Designing a minibinder against a Streptomyces MaoC-like protein

The target is a MaoC-like domain-containing protein from Streptomyces.

Target sequence: MGAVKYWEDLAHAPVRRFGPVVFGSALLDQLLDLMGEKHPVHDSDDFARGTDRRRRIVPGGFIHSITSGWVVQHGSPAAVVGMRRLGWDFVRPLYPDTPFWFTTATDRAEEIDDRIGLVETTRRVFDENDRTYAIGRMSVVLLRHAAQRNAATGRVQ

Starting minibinder: MEVEVKKLPEDKINNSYQIVIRIRLEGFTFYFFFQFYKDNDKKDKKKLEKLLKRLKKNGIKIIS

Predicted starting complex, target first:
Amino acid sequence: MGAVKYWEDLAHAPVRRFGPVVFGSALLDQLLDLMGEKHPVHDSDDFARGTDRRRRIVPGGFIHSITSGWVVQHGSPAAVVGMRRLGWDFVRPLYPDTPFWFTTATDRAEEIDDRIGLVETTRRVFDENDRTYAIGRMSVVLLRHAAQRNAATGRVQ
Amino acid sequence: MEVEVKKLPEDKINNSYQIVIRIRLEGFTFYFFFQFYKDNDKKDKKKLEKLLKRLKKNGIKIIS
Repeated sequence: MGAVKYWEDLAHAPVRRFGPVVFGSALLDQLLDLMGEKHPVHDSDDFARGTDRRRRIVPGGFIHSITSGWVVQHGSPAAVVGMRRLGWDFVRPLYPDTPFWFTTATDRAEEIDDRIGLVETTRRVFDENDRTYAIGRMSVVLLRHAAQRNAATGRVQ
Repeated sequence: MEVEVKKLPEDKINNSYQIVIRIRLEGFTFYFFFQFYKDNDKKDKKKLEKLLKRLKKNGIKIIS
């Protein structure tokens, strides 16, 4: 709901903390079905082997998807041109219905040209005891606000 | 449930493009990024098409 963030905003952004996020097991089932993460035909046989919902973990890709959506919902969308790199280290299994928090931090910012810039960020997912569950690193290309404003208003320099 | 599909500007240096799918479901927002290389994107396009068909079959309106 906030104003769109540009390269300059993220380049100078302080560390931000989000959460608690509670991702329910019912919602996990819905998203798995929608994304085509269906159990194989012998999932019925797997149910008999004791595979149950209590031991299912939140898939790592969903952690990225949820935290990205949370930042937009509880923060601001960004003027993204592209994602250059996306990597995650999943160090502890995250279970549904367990509250989690995450931080975002800008590790590096680099101008590419007068229109766009690069931001490298780290996202850490943790619980109420500050135990780390996942660490994500993203390299994202964003529109520059200053170049867009200067171009639109005719540069005074 | 709402679904938005957006193509990001092409990367002419790497000859690639990205599709972002935003899904709103049960008060949550989910972002999914899909990377395509124009000289080798046939298999990845089929996967995306299958996903979009599944979203439509579940009564999800695709916007964009």

Every structure and every effect on binding described here is a computer model's prediction, not a measurement.

1. What happens when the starting design, the first incumbent, receives P9E/E26K/G27S/R54H? Predicted binding is reduced. On the binder's helix, R54 hydrogen-bonds to the backbone of target L34 and M35, whereas histidine bonds to that of target D33. In the binder's loops, K26 only grazes target L27, where E26 rests, S27 keeps a backbone bond to target Q73, and E9 adds a salt bridge to target R115. Binder T29 also loses a bond to Q73. The losses apparently outweigh the new bridge, though no single mutation can be blamed.

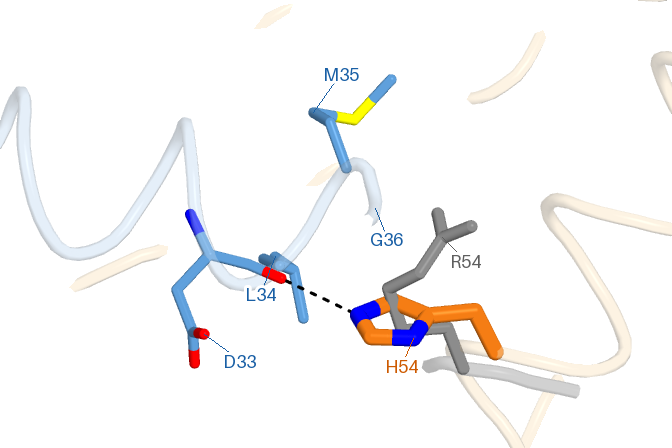
R54H beside target D33, L34, M35 and G36, with the old side chain gray, the new one orange and target residues blue. Here and below, any dashes link polar atoms that lie close in one sampled model; a bond that most other predictions lack is treated as absent in the text.

2. How does F28L/F30L fare? The modelled interface deteriorates sharply, and the binder has no reliable placement. Both phenylalanines lie on its third strand, F28 against target L27 and W70, and F30 against target F23, L27, L31, S65 and I66. Leucine is still hydrophobic but offers less surface, so shrinking both together may leave this largely nonpolar patch poorly covered. The pair does not show what either mutation does alone.

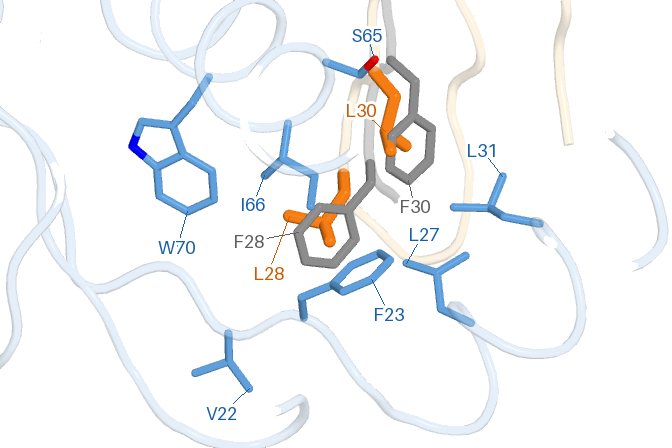
F28L/F30L among target F23, L27, L31, I66 and W70.

3. What does Q18V/F32Y do? It is predicted to destabilize the complex severely. Valine on the binder's second strand cannot make the side-chain hydrogen bond that Q18 offers the backbone of target M83, and it hardly reaches that residue. Binder Y32 keeps the neighbors of F32, target L31, M35, F62 and S65, but brings a hydroxyl into mostly greasy surroundings. Either change could be costly, and binder L8 and F30 also slip off target V81 and S65, respectively.

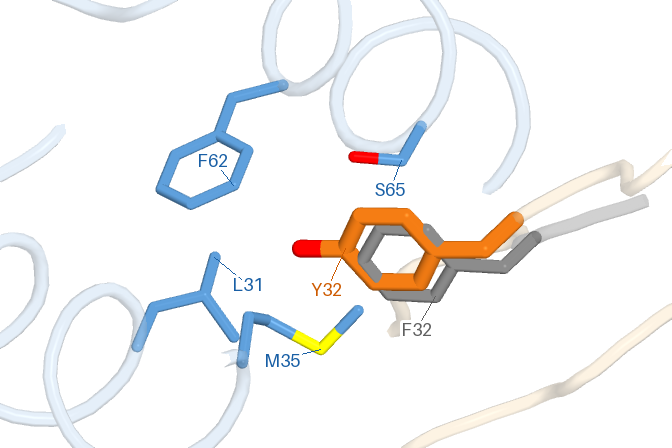
F32Y with target L31, M35, F62 and S65.

4. Does L25K/L51M change the chance of binding? By the model, this variant is far less likely to bind. In the incumbent, L25 on the second strand leans on target L27, and L51 on the helix meets target M35. Methionine preserves nonpolar character, so a charge beside a target leucine is the likelier difficulty. With no dependable structure for this complex, that remains a guess.

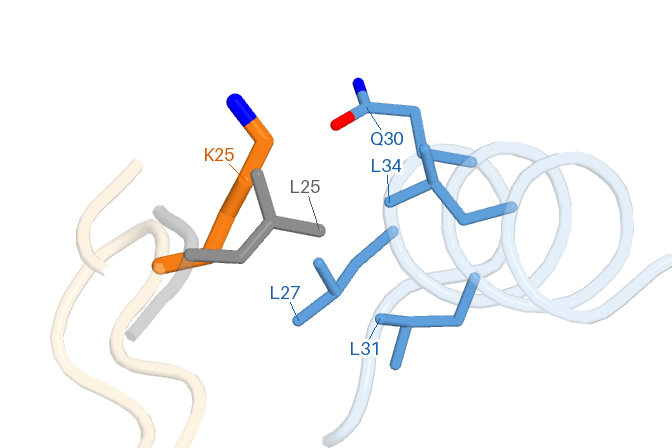
L25K near target L27, Q30, L31 and L34.

5. What follows from F28M/L51G? The modelled interaction gets weaker. Binder M28 still reaches target L27 and W70, but G51 has no side chain to hold target M35, and binder F30 loses touch with target S65. Glycine also tends to loosen helices, and flexible methionine may be an imperfect substitute for a rigid ring, so both mutations may contribute.

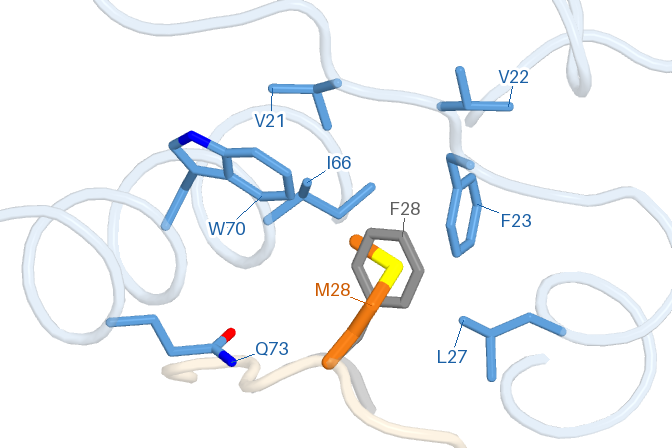
F28M beside target F23, L27, I66, W70 and Q73.

6. How does L8F/R54Q compare with the incumbent? Its predicted binding is reduced. The larger F8 spreads the binder loop's contact from target V81 to V80 and G82 as well. Binder Q54 stays against target L34 but gives up arginine's contact with target G36 and its hydrogen bonds to the backbone of L34 and M35. Plausibly, extra nonpolar contact at the loop does not repay what the shorter side chain loses at the helix.

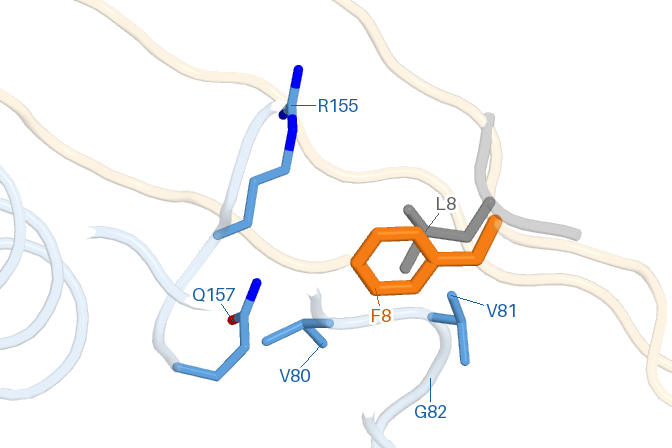
L8F next to target V80, V81 and G82.

7. What is the effect of F30L/F32Q/Q35H/R54K? The modelled interface deteriorates greatly, leaving no trustworthy bound arrangement. Binder Q32 puts a polar amide where phenylalanine lies against target L31, M35 and F62, which is a reasonable suspect. However, the variant also shrinks binder F30, removes the hydrogen-bonding guanidinium of R54 and replaces Q35, which only brushes target M83, so the cause cannot be isolated.

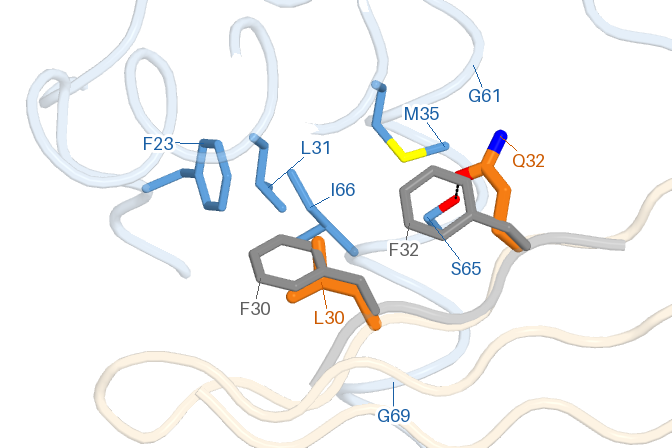
F30L/F32Q with target F23, L31, M35, S65 and I66.

8. Where does R24K/L51K leave the design? Predicted binding is essentially unchanged, and the incumbent stays. Binder K51 keeps leucine's contact with target M35, hydrogen-bonds to its backbone and forms a salt bridge with target E37, as suits a long carbon chain with a charged tip. Meanwhile, binder R54 loses its bonds to the target backbone, T29 loses a bond to target Q73, and K24 drops arginine's faint touch on Q73. The gains and losses seem to cancel.

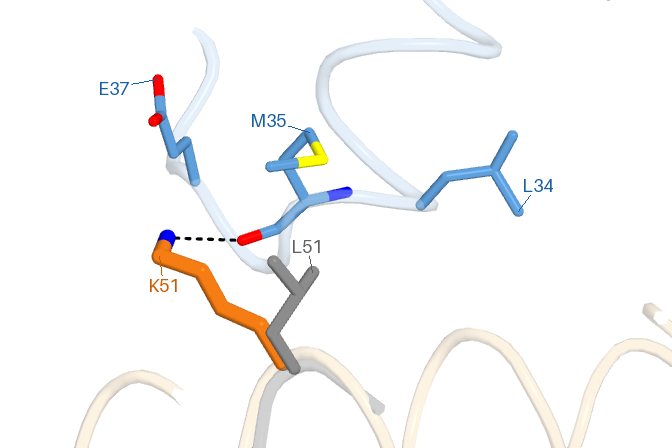
L51K beside target L34, M35 and E37.

9. What comes of K6I/F30L/D41E/L51V? Predicted binding is improved, and this variant becomes the incumbent. Binder L30 keeps target L31, S65 and I66 while releasing F23 and L27, and binder F28 now reaches I66 too. On the helix, V51 still meets target M35. Binder positions 6 and 41 have no lasting target contact before or after, and T29 loses a bond to target Q73. These contacts do not clearly explain the gain. Leucine is evidently acceptable at position 30, perhaps because F28 and F32 both remain, unlike in variants 2 and 7.

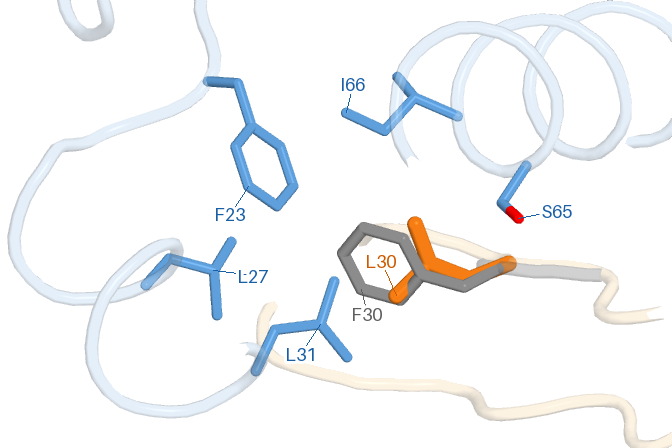
F30L among target F23, L27, L31, S65 and I66.

10. How does the new incumbent respond to F32N/N58L? The modelled interaction becomes much weaker, with no settled docking position. Short, polar asparagine probably cannot fill the space that binder F32 occupies among target L31, M35, F62 and S65. The helix mutation N58L alters a contact with target L34 and may share the responsibility.

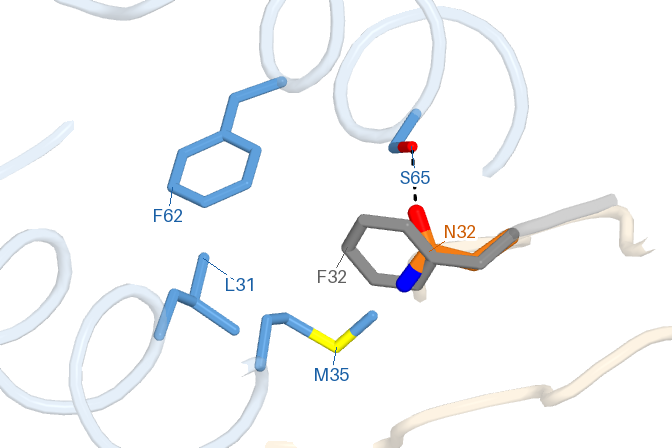
F32N with target L31, M35, F62 and S65.

11. What does L30Y/R54D bring? Predicted binding falls steeply, and the model cannot place the binder with confidence. Tyrosine adds bulk and a hydroxyl where binder L30 fits against target L31, S65 and I66. Since phenylalanine is accommodated there in the starting design, the hydroxyl is the more suspicious feature. Aspartate also shortens binder position 54 and reverses its charge beside target L34 and G36, which could matter as much.

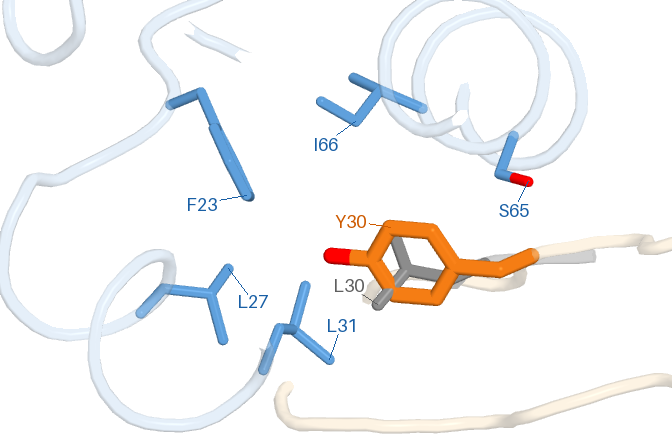
L30Y near target F23, L27, L31, S65 and I66.

12. How does F32L/L55Q affect the complex? It is predicted to destabilize it strongly, and no clear binding mode emerges. Binder position 32 stays hydrophobic but loses its ring beside target M35 and F62, while glutamine replaces the helix leucine that touches target L34. Alongside variants 3, 7 and 10, this suggests a specific preference for phenylalanine at 32, although it is never mutated alone.

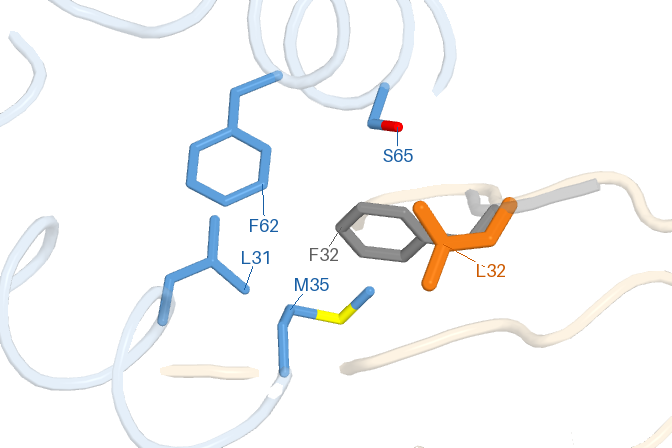
F32L among target L31, M35, F62 and S65.

13. What about F28L/L30M/F33N/L55K? The model finds this variant much less likely to bind and gives it no reliable position. In the incumbent, F28 covers target F23, L27, I66 and W70, L30 adjoins target L31, F33 lies on target M83, and L55 meets target L34. Removing both rings while adding polar and charged groups probably strips away too much nonpolar contact at once.

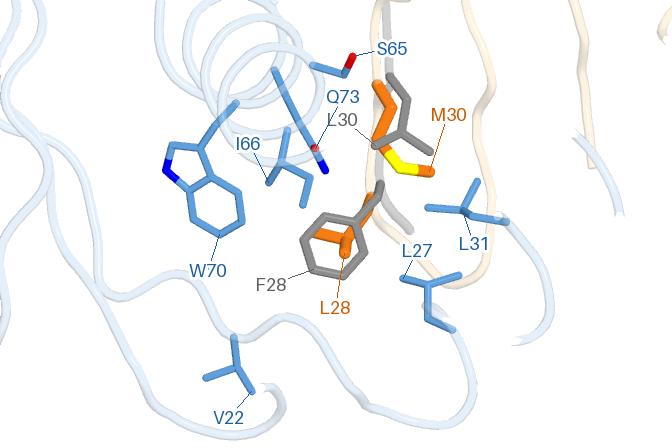
F28L/L30M with target L27, L31, S65, I66 and W70.

14. What results from P9Y/Y31A/F33Y/Q35V? The modelled interface deteriorates markedly. Binder A31 keeps the main-chain hydrogen bonds to target S65 but loses tyrosine's contact with target S68, G69 and V72. Binder Y33 still meets target M83, whereas V35 and Q18 no longer lie against it. New contacts, including binder Y9 with target L143 and binder R22 with target V72, do not compensate. Uncovering the target helix at S68 and G69 is one plausible cause.

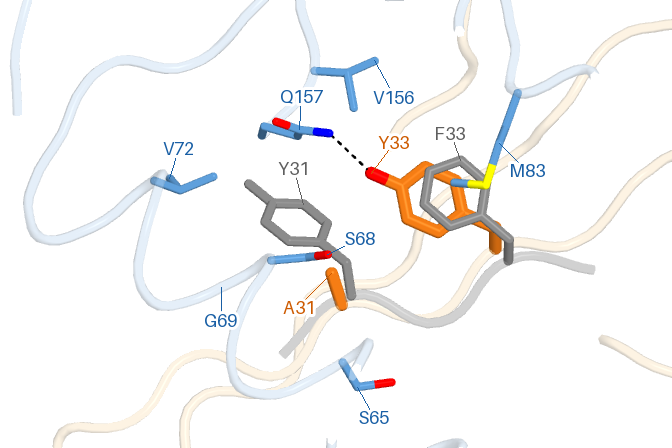
Y31A/F33Y beside target S65, S68, G69, V72 and M83.

15. How does M1H/F28M/L30Q/F32Q perform? Predicted binding is greatly reduced, and the bound geometry is uncertain. The glutamines replace binder side chains that face target L31, M35, F62 and I66, and burying amides without hydrogen-bond partners is generally costly. Losing the F28 ring and changing binder M1, which touches target L34, may add to the damage.

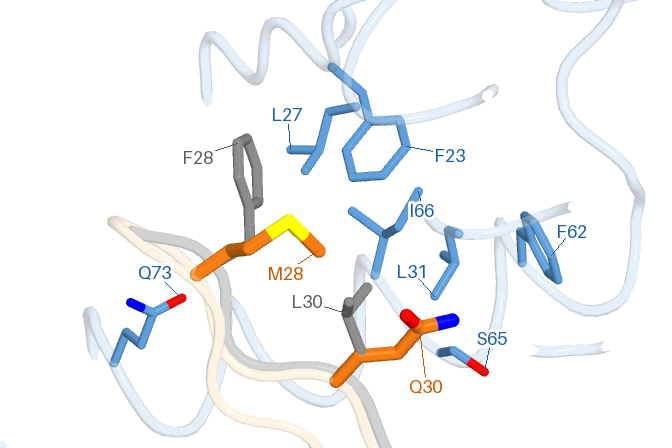
F28M/L30Q, with the variant laid onto the incumbent's pose, near target F23, L27, L31, F62 and I66.

16. What happens with Y31L/N58K? The modelled interaction gets stronger, and both mutations pass into a new incumbent. Binder L31 retains the main-chain bonds to target S65 and, unlike alanine, still covers target S68 and G69, so the ring and its contact with target V72 appear dispensable. Binder K58 stays against target L34 and adds a salt bridge to target D33. Elsewhere, binder I6 reaches target V156, and binder D11 and N14 engage target R84, the former through a salt bridge, while binder L30 leaves S65. The charge pairing may help, but neither mutation is tested separately.

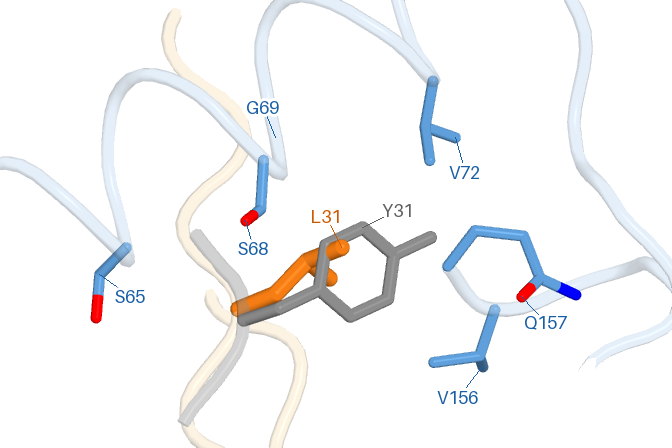
Y31L with target S65, S68, G69 and V72.

17. Does L30K/V51A shift the prediction? The variant is far less likely to bind, by the model, which finds no convincing complex. Lysine brings a charge to the site where binder L30 nestles against target L31 and I66, probably at a heavy cost in lost hydration. Alanine also offers target M35 less surface than binder V51 does.

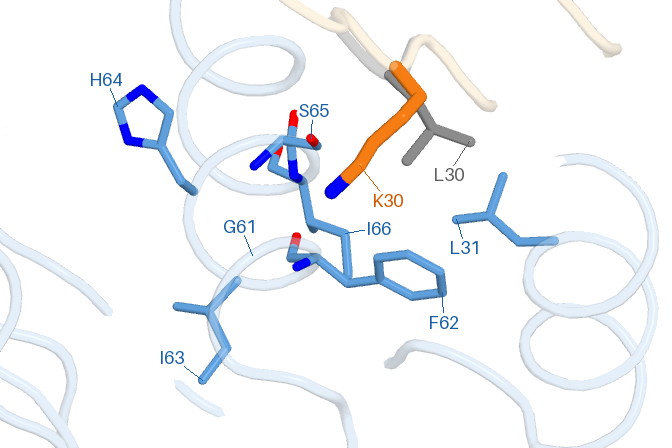
L30K, with the variant laid onto the incumbent's pose, near target L31, F62, S65 and I66.

18. What does K50E/L55A do? The modelled interface improves, and the variant becomes the incumbent. Binder position 50 makes no persistent target contact with either charge, and A55 only skims target L34, where leucine presses against it. Binder V51 and R54 gain contact with L34, and R54 bonds to the backbone of target M35. Meanwhile, binder M1 leaves L34, and D11 and N14 release target R84. A smaller residue at 55 might let the helix settle differently, but K50E could also contribute.

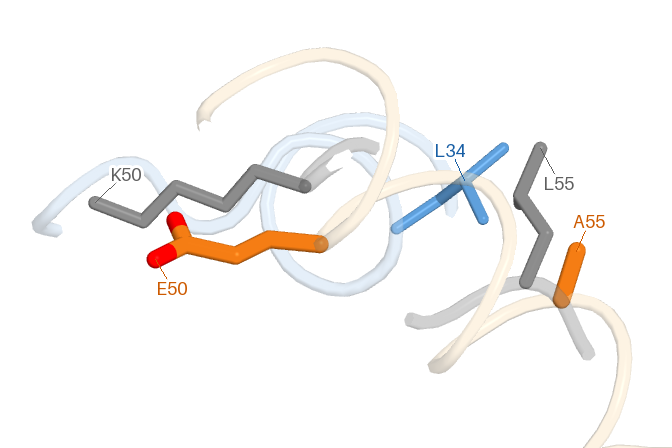
L55A and K50E with target L34.

The best design overall is variant 18, which carries K6I/F30L/Y31L/D41E/K50E/L51V/L55A/N58K. Its predicted binding is greatly improved over the start, and its interface is modelled with confidence.

Final sequence: MEVEVIKLPEDKINNSYQIVIRIRLEGFTLLFFFQFYKDNEKKDKKKLEEVLKRAKKKGIKIIS

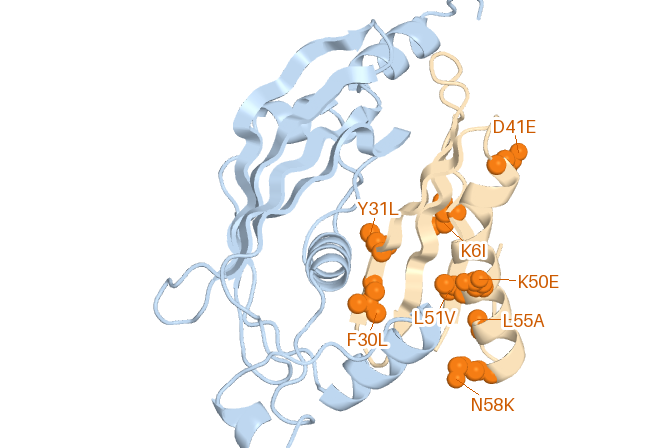
The whole final complex, with the target pale blue, the binder pale orange and side chains that differ from the start as orange spheres.

The predictions favor a binder whose third strand lays hydrophobic side chains across the target's helices while its backbone hydrogen-bonds to target S65 and Q73. Phenylalanine appears preferred at binder position 28, against target F23, L27 and W70, and at 32, against target L31, M35 and F62. Between them, position 30 accepts leucine or phenylalanine, and 31 seems to need enough bulk to cover target S68 and G69, for which leucine suffices. Around this core, binder L25 meets target L27, binder Q18 and F33 hold target M83, and binder L8 and P9 rest on target V81.

On the binder's helix, the model favors arginine at 54 for bonding to the backbone of target L34 and M35, and lysine at 58 opposite target D33. Position 51 suits a side chain that reaches M35, such as valine, while 55 can be as small as alanine.

Because the mutations always come in groups, these preferences are inferences. With that caution, the predictions argue against polar or charged side chains at binder positions 25, 30 and 32, against replacing F28, F32, Q18 or R54, and against cutting positions 31 or 51 down to the smallest residues.